A tryptophan on a β-strand marked the binding site on the pilus assembly protein PilZ from Alteromonadaceae, the target of a 63-residue minibinder. All structures and binding changes described here were computed, and none was checked by experiment.

Target sequence, possibly a single domain: MEAIPLEFRSVQDLYKSYMAFLPEGGLFIETSRQYEMEYELELDVLVPNAIDSLKVTGKVCWINPVSASSATPQGIGVVFTEDKQHLKDRIETMLGGLLNSSEPTFTM

Starting binder sequence: SSFEEDAEEFVELYEDTMKEFIKKARKLGFDDEEVKKALRELLKMAGVPPEVAEEVIKFILSQ

Co-folded model of the target and the binder:
């Protein structure tokens, strides 16, 4: 199984990459490498200010292709499928209020 | 160019991945509003302006 090392140096970088709208969690990864939907891989993630990385297994669920427009980064979205080290909980704890910040909700 | 003309470029780029994402999200139990919300966030990550993203989503879901 392919493993991708990811280092997030700031909470802002982590927030930009975290796919909070997925119930299982996920990360967007900028890469020029070609992947196909459903490709299984391991993410080896160092969150900000951590000493040790956490590993999660995921599958490709989204592909940003190479674009003629320079506005769109090439990369993949990876949904977590096996999260034995609880990376999702660690990220969401670290992000805290940022996960609720972009628009008001009308939930009661 | 109009939002519709801008959306055409992004439809060509993202149609396949959006359709596959929609299929999987629905199998996981997302309702229509949850699918739309997820697509908005994915297109936002891709750098698509929000007004253009709405046109892209509208077009894809109308098929």
């Amino acid at each position: 199984m392919e493993a991708i090392p990811l280092e997030f140096r700031s909470v802002q970088d982590l927030y930009k990459s975290y796919m909070a709208f997925l119930p299982e969690g996920g990360l967007f990864i900028e890469t020029s490498r070609q992947y196909e939907m459903e490709y299984e891989l391991e993410l080896d993630v160092l969150v900000p200010n951590a000493i040790d990385s956490l590993k999660v297994t995921g599958k490709v669920c989204w592909i940003n292709p190479v674009s003629a427009s320079s506005a769109t980064p090439q990369g993949i979205g990876v949904v977590f499928t096996e999260d034995k080290q609880h990376l999702k909980d660690r990220i969401e704890t670290m992000l805290g209020g940022l996960l609720n910040s972009s628009e008001p909700t009308f939930t009661m | 160019s109009s939002f519709e003309e801008d959306a055409e470029e992004f439809v060509e780029l993202y149609e396949d991945t959006m359709k596959e994402f929609i299929k999987k999200a629905r199998k996981l139990g997302f309702d229509d509003e949850e699918v739309k919300k997820a697509l908005r966030e994915l297109l936002k990550m891709a750098g698509v302006p929000p007004e253009v993203a709405e046109e892209v989503i509208k077009f894809i879901l109308s098929q």

The binder's first two helices met around that tryptophan, target W62. Each variant was built on and compared with the baseline, the best design up to that point, and its mutations were discarded unless it improved on it.

The first variant carried L42Y in helix 2, where the leucine had rested against target F21 and W62. Predicted affinity was much lower. The complex could not be modelled reliably, and a plausible reason was that a bulky ring with a polar hydroxyl fitted poorly between the target's aromatic side chains.

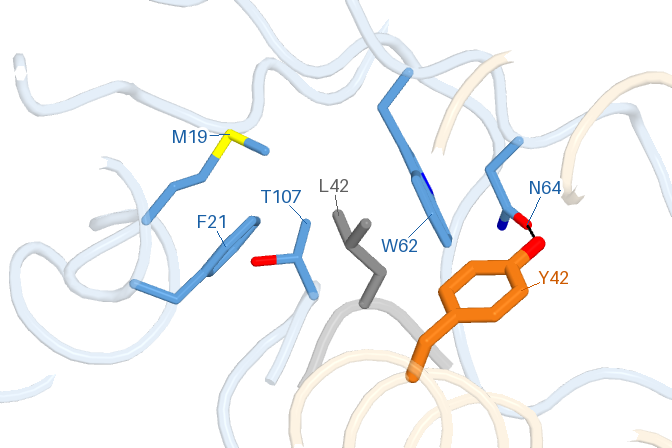
L42Y near target M19, F21, W62 and N64, with the old side chain in gray, the new one in orange and target residues in blue. In every panel, a dashed line is a polar contact in that particular model; the text goes by what most predictions agree on, which may be fewer bonds.

F10Y and E20D were introduced together in helix 1. Binder F10 had no consistent contact, while E20 lay against target M37. Predicted binding was essentially unchanged. Y10 remained uninvolved and the shorter D20 still reached M37, suggesting that both positions tolerated conservative changes.

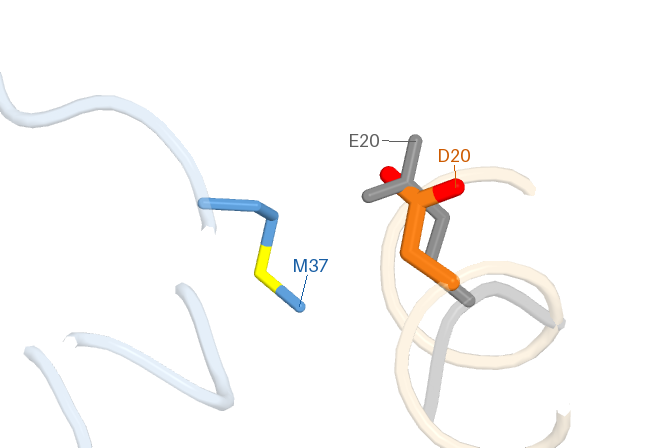
E20D beside target M37.

L13F replaced a helix 1 leucine that touched P65 in a target loop. The variant underperformed in silico and had no dependable placement on the target. The rigid phenyl ring may have followed the loop's contour less well than leucine.

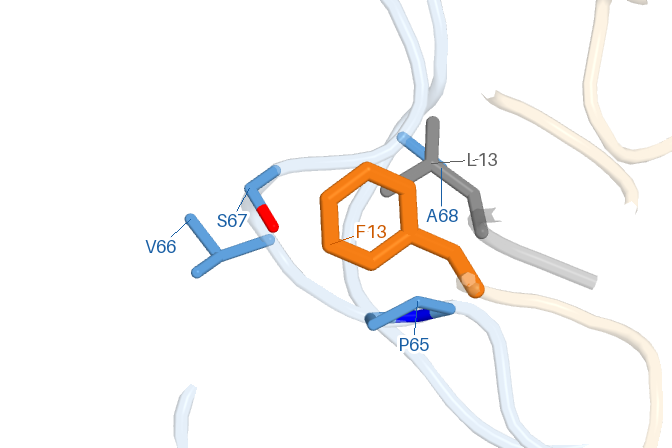
L13F with target P65, V66, S67 and A68.

T17I altered a helix 1 threonine that contacted target W62 and hydrogen-bonded to the backbone of target I63. This mutation was predicted to weaken binding, and the binding mode became uncertain. Isoleucine kept the β-branched shape but lacked the hydroxyl, pointing to the lost hydrogen bond as a likely cost.

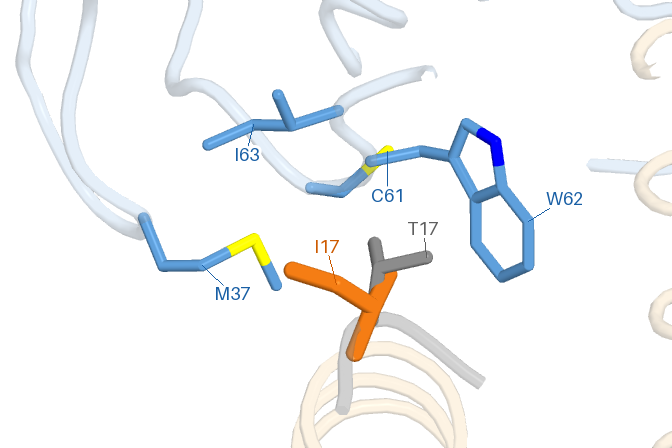
T17I with target M37, C61, W62 and I63.

A46M lengthened a helix 2 alanine that only grazed target N64, A71, T72 and P73. The predicted effect was strongly negative. No trustworthy arrangement emerged, perhaps because methionine needed more room than this loop offered.

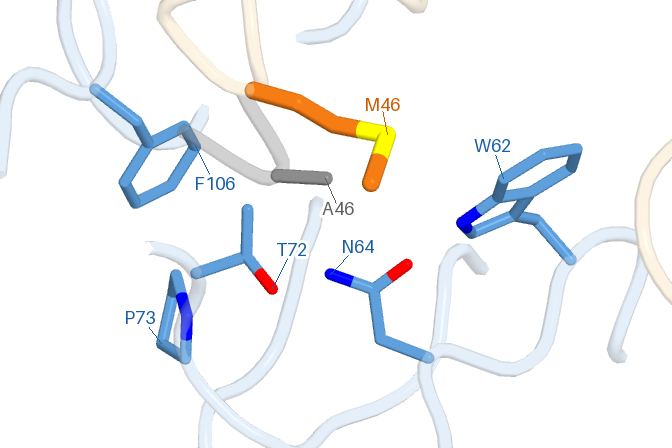
A46M with target W62, N64, T72, P73 and F106.

T17F put an aromatic ring in place of the threonine adjoining target W62 and the I63 backbone. The variant was predicted to bind more weakly, and its position was poorly defined. Like isoleucine, phenylalanine had no hydroxyl to offer the target strand.

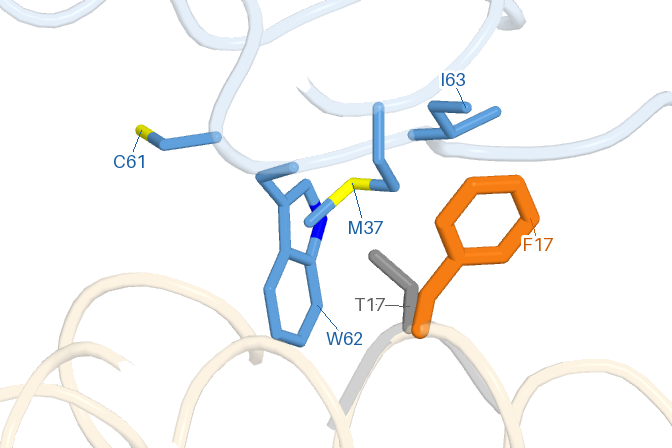
T17F, superimposed on the baseline pose, with target M37, C61, W62 and I63.

F30A removed a ring from the binder loop, where it had leaned on target P23. Predicted affinity stayed about level. Alanine made no lasting contact, so this peripheral interaction apparently contributed little, and the baseline kept its phenylalanine.

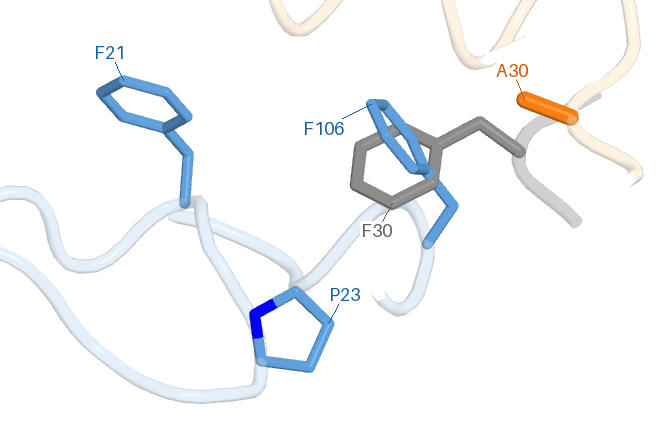
F30A with target F21, P23 and F106.

M18I and L28Y were combined in helix 1, where M18 had contacted target W62 and L28 had just brushed target E24. The pair underperformed in silico, leaving the docking unresolved. A branched isoleucine may have fitted the tryptophan less well than flexible methionine, although neither mutation was tested alone.

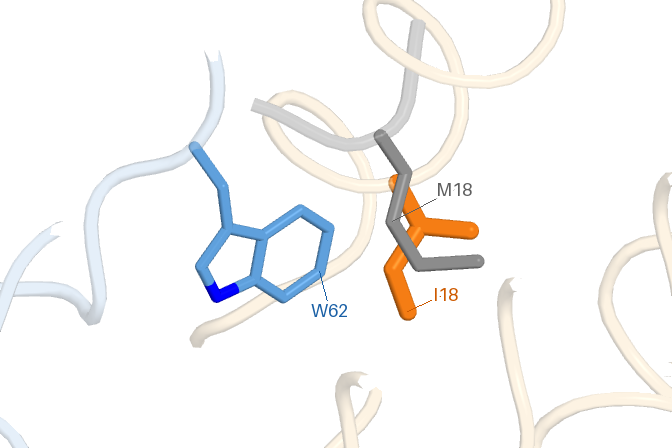
M18I beside target W62.

L43F enlarged a helix 2 leucine that also touched target W62. The mutation was predicted to strengthen binding, and the variant became the baseline. F43 retained the contact, and binder L39 now reached W62 as well. The larger hydrophobic side chain probably adjusted local packing so that the helix enclosed the tryptophan more closely.

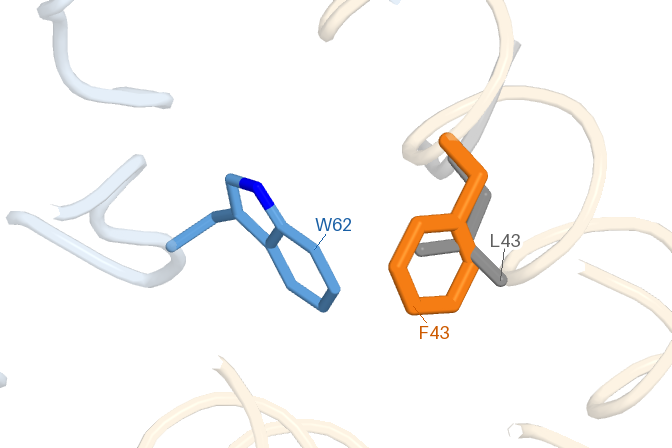
L43F beside target W62.

On the L43F background, T17W replaced the threonine that lay by target W62 and bonded to the I63 backbone. Predicted affinity was far lower, with no credible model of the complex. The indole presumably could not reproduce threonine's short hydrogen bond, and its bulk may have added crowding.

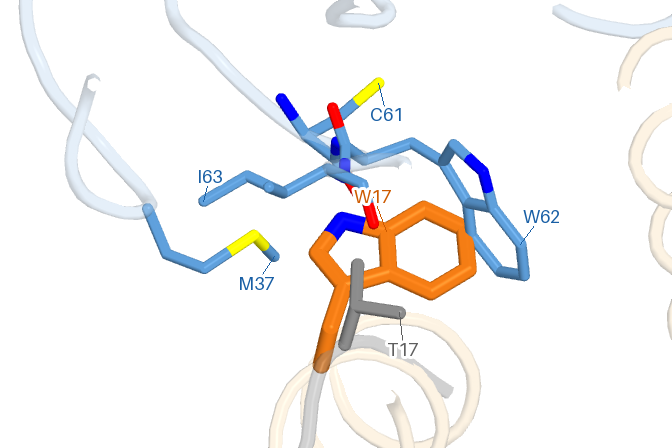
T17W, superimposed on the baseline pose, with target M37, C61, W62 and I63.

A46E introduced an acid at the alanine lying loosely against target N64, T72 and P73. The variant was predicted to bind much more weakly and could not be placed with confidence. Glutamate shared methionine's length and may also have forced a charge into a partly buried space.

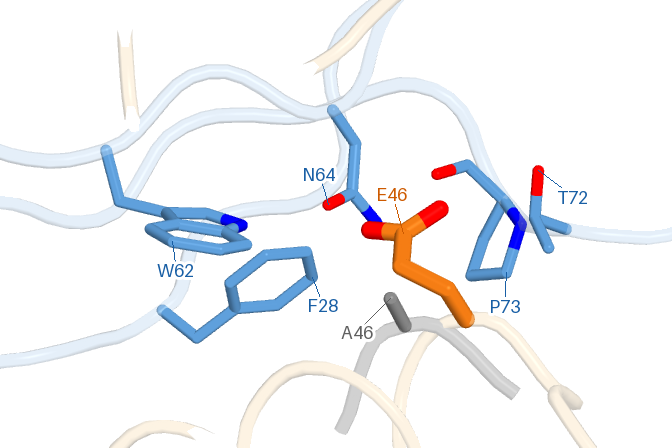
A46E, superimposed on the baseline pose, with target F28, W62, N64, T72 and P73.

F21N and L42E changed one residue in each contacting helix. Binder F21 had touched target F21, L22 and W62, and binder L42 had touched target F21 and W62. The predicted effect was large and negative, and the binding geometry was indeterminate. Polar side chains probably left this hydrophobic patch poorly covered, though their separate costs were unknown.

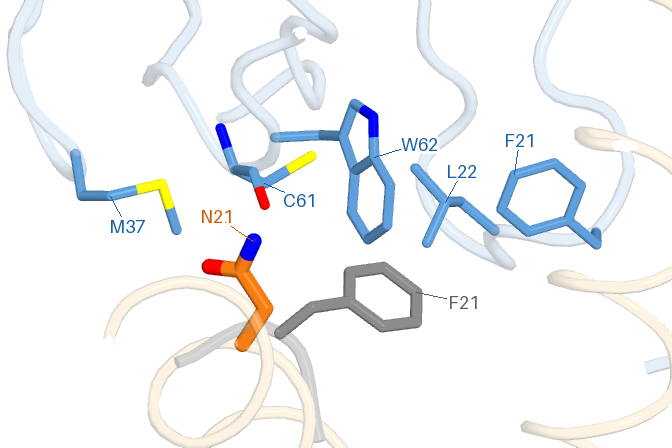
Binder F21N, superimposed on the baseline pose, with target F21, L22, M37, C61 and W62.

L28K accompanied A38Y. Binder L28 had only skimmed target E24, whereas A38, in helix 2, sat against target F21. This variant underperformed severely in silico and yielded no reliable complex. Tyrosine may have overfilled the space beside the target ring, but a contribution from the lysine could not be excluded.

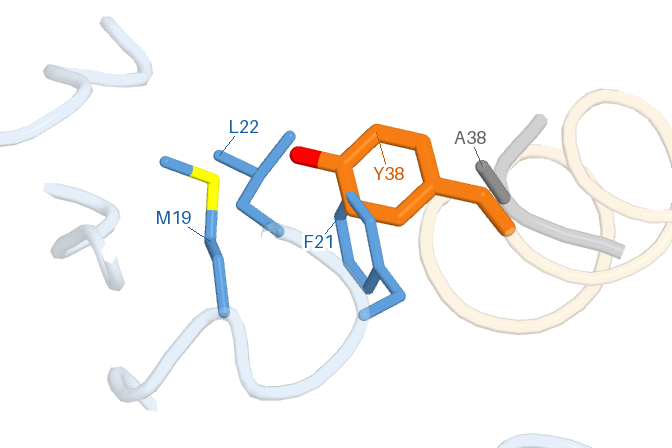
A38Y, superimposed on the baseline pose, with target M19, F21 and L22.

E9Y was paired with T17I in helix 1. In the baseline, E9 hydrogen-bonded to target S69, and T17 met target W62 and the I63 backbone. Together they were predicted to weaken binding greatly, and the orientation was uncertain. T17I had already been unfavorable alone, and losing the carboxylate near S69 may have compounded the damage.

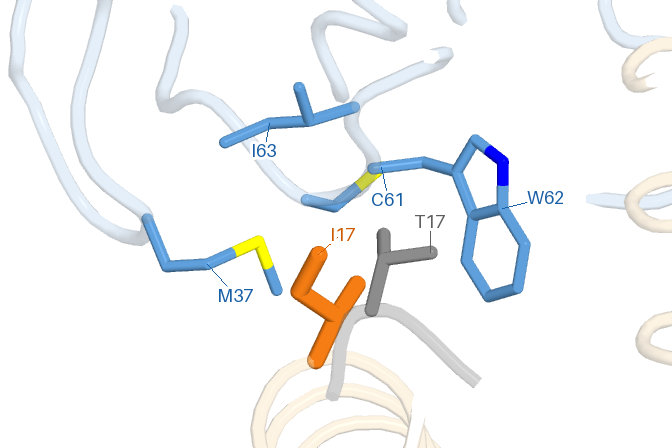
T17I with target M37, C61, W62 and I63.

K24E and M45S were made together. In this baseline, helix 1 residue K24 lay along target C61, and helix 2 residue M45 covered target M19 and F28. Predicted affinity was markedly lower, without a well-defined complex. Serine probably gave up hydrophobic contact, and glutamate may have been repelled by target E38, which K24 had paired with in the starting design. The two effects were not separated.

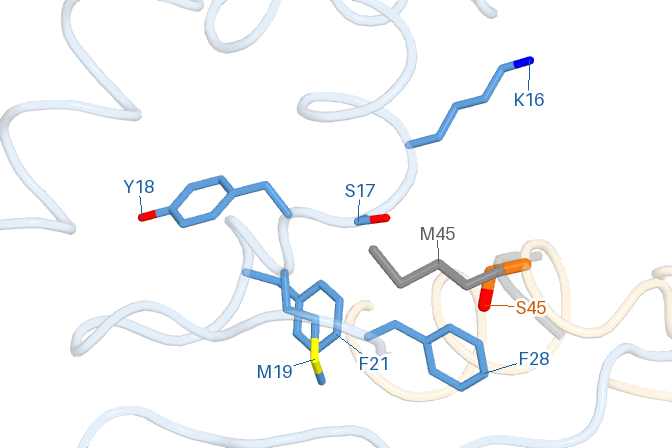
M45S with target K16, S17, Y18, M19, F21 and F28.

F10H and A46H replaced binder residues with only marginal contacts, F10 with target S70 and A46 with target N64, T72 and P73. The variant was predicted to bind far more weakly, and its placement was doubtful. Histidine at 46 may have been too large, as suspected for methionine and glutamate, although F10H could have shared the blame.

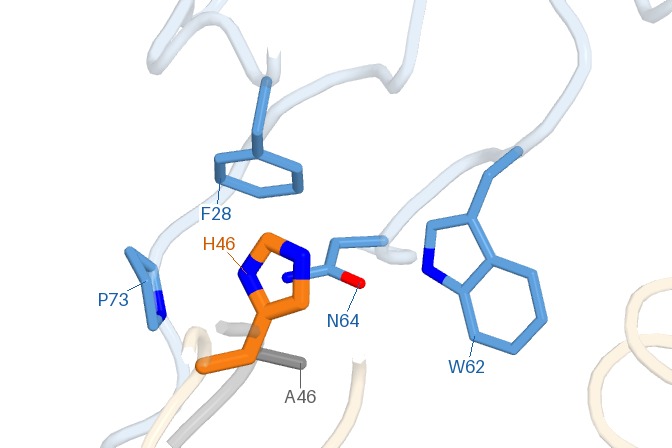
A46H, superimposed on the baseline pose, with target F28, W62, N64 and P73.

K24L and A46V replaced the lysine beside target C61 and the alanine at the fringe of target N64, T72 and P73. The variant outperformed the baseline in silico by a wide margin, and both mutations were kept. L24 retained the C61 contact, while V46 nestled against target F28, N64 and P73. Binder F21 also reached C61, and binder K27 formed a salt bridge with target E38. Compact valine probably filled a recess too small for the larger replacements, and leucine may have suited the cysteine better than a charged lysine. Neither mutation could be credited individually.

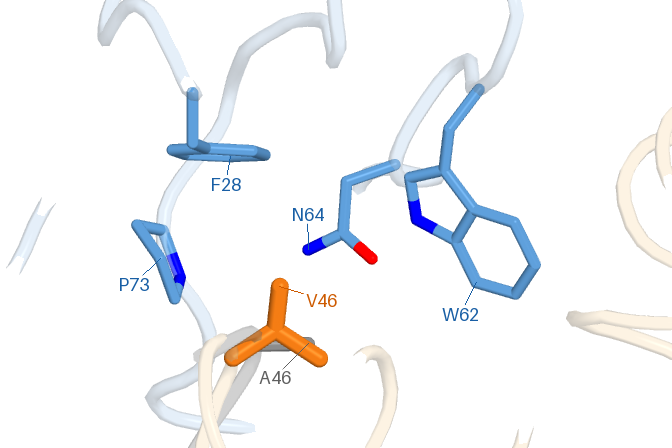
A46V with target F28, W62, N64 and P73.

The best design overall combined K24L, L43F and A46V. It had a confidently modelled interface and was predicted to bind much more tightly than the starting design.

Final binder sequence: SSFEEDAEEFVELYEDTMKEFIKLARKLGFDDEEVKKALRELFKMVGVPPEVAEEVIKFILSQ

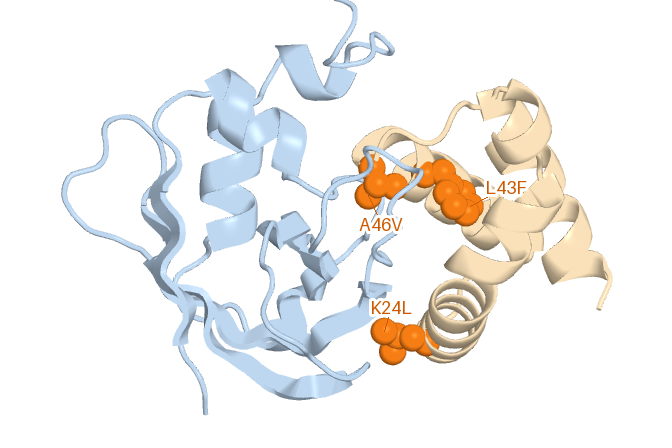
The final complex, with the target in pale blue, the binder in pale orange and the side chains that differ from the start as orange spheres.

The predictions favored a close-fitting hydrophobic surface around target W62 and F21, supplied by binder Y14, M18, F21, A38, L39 and L42, with M45 covering target M19 and F28 and L13 meeting target P65. Phenylalanine was preferred to leucine at binder position 43, perhaps indirectly, since it was not a steady target contact in the final model. Leucine at 24 and valine at 46 were favored as a pair.

Among polar contacts, the threonine at binder position 17, bonded to the target I63 backbone, had the clearest support. The final model also linked binder E9, Y14 and K27 to target S69, N64 and E38, respectively, while binder positions 10, 20 and 30 tolerated some change. The predictions disfavored hydrophobic replacements for T17, aromatic rings at 13 and 42, and long or charged side chains at 46. On the weaker evidence of paired mutations, they also disfavored bulk at 38 and polar residues at 21, 42 and 45.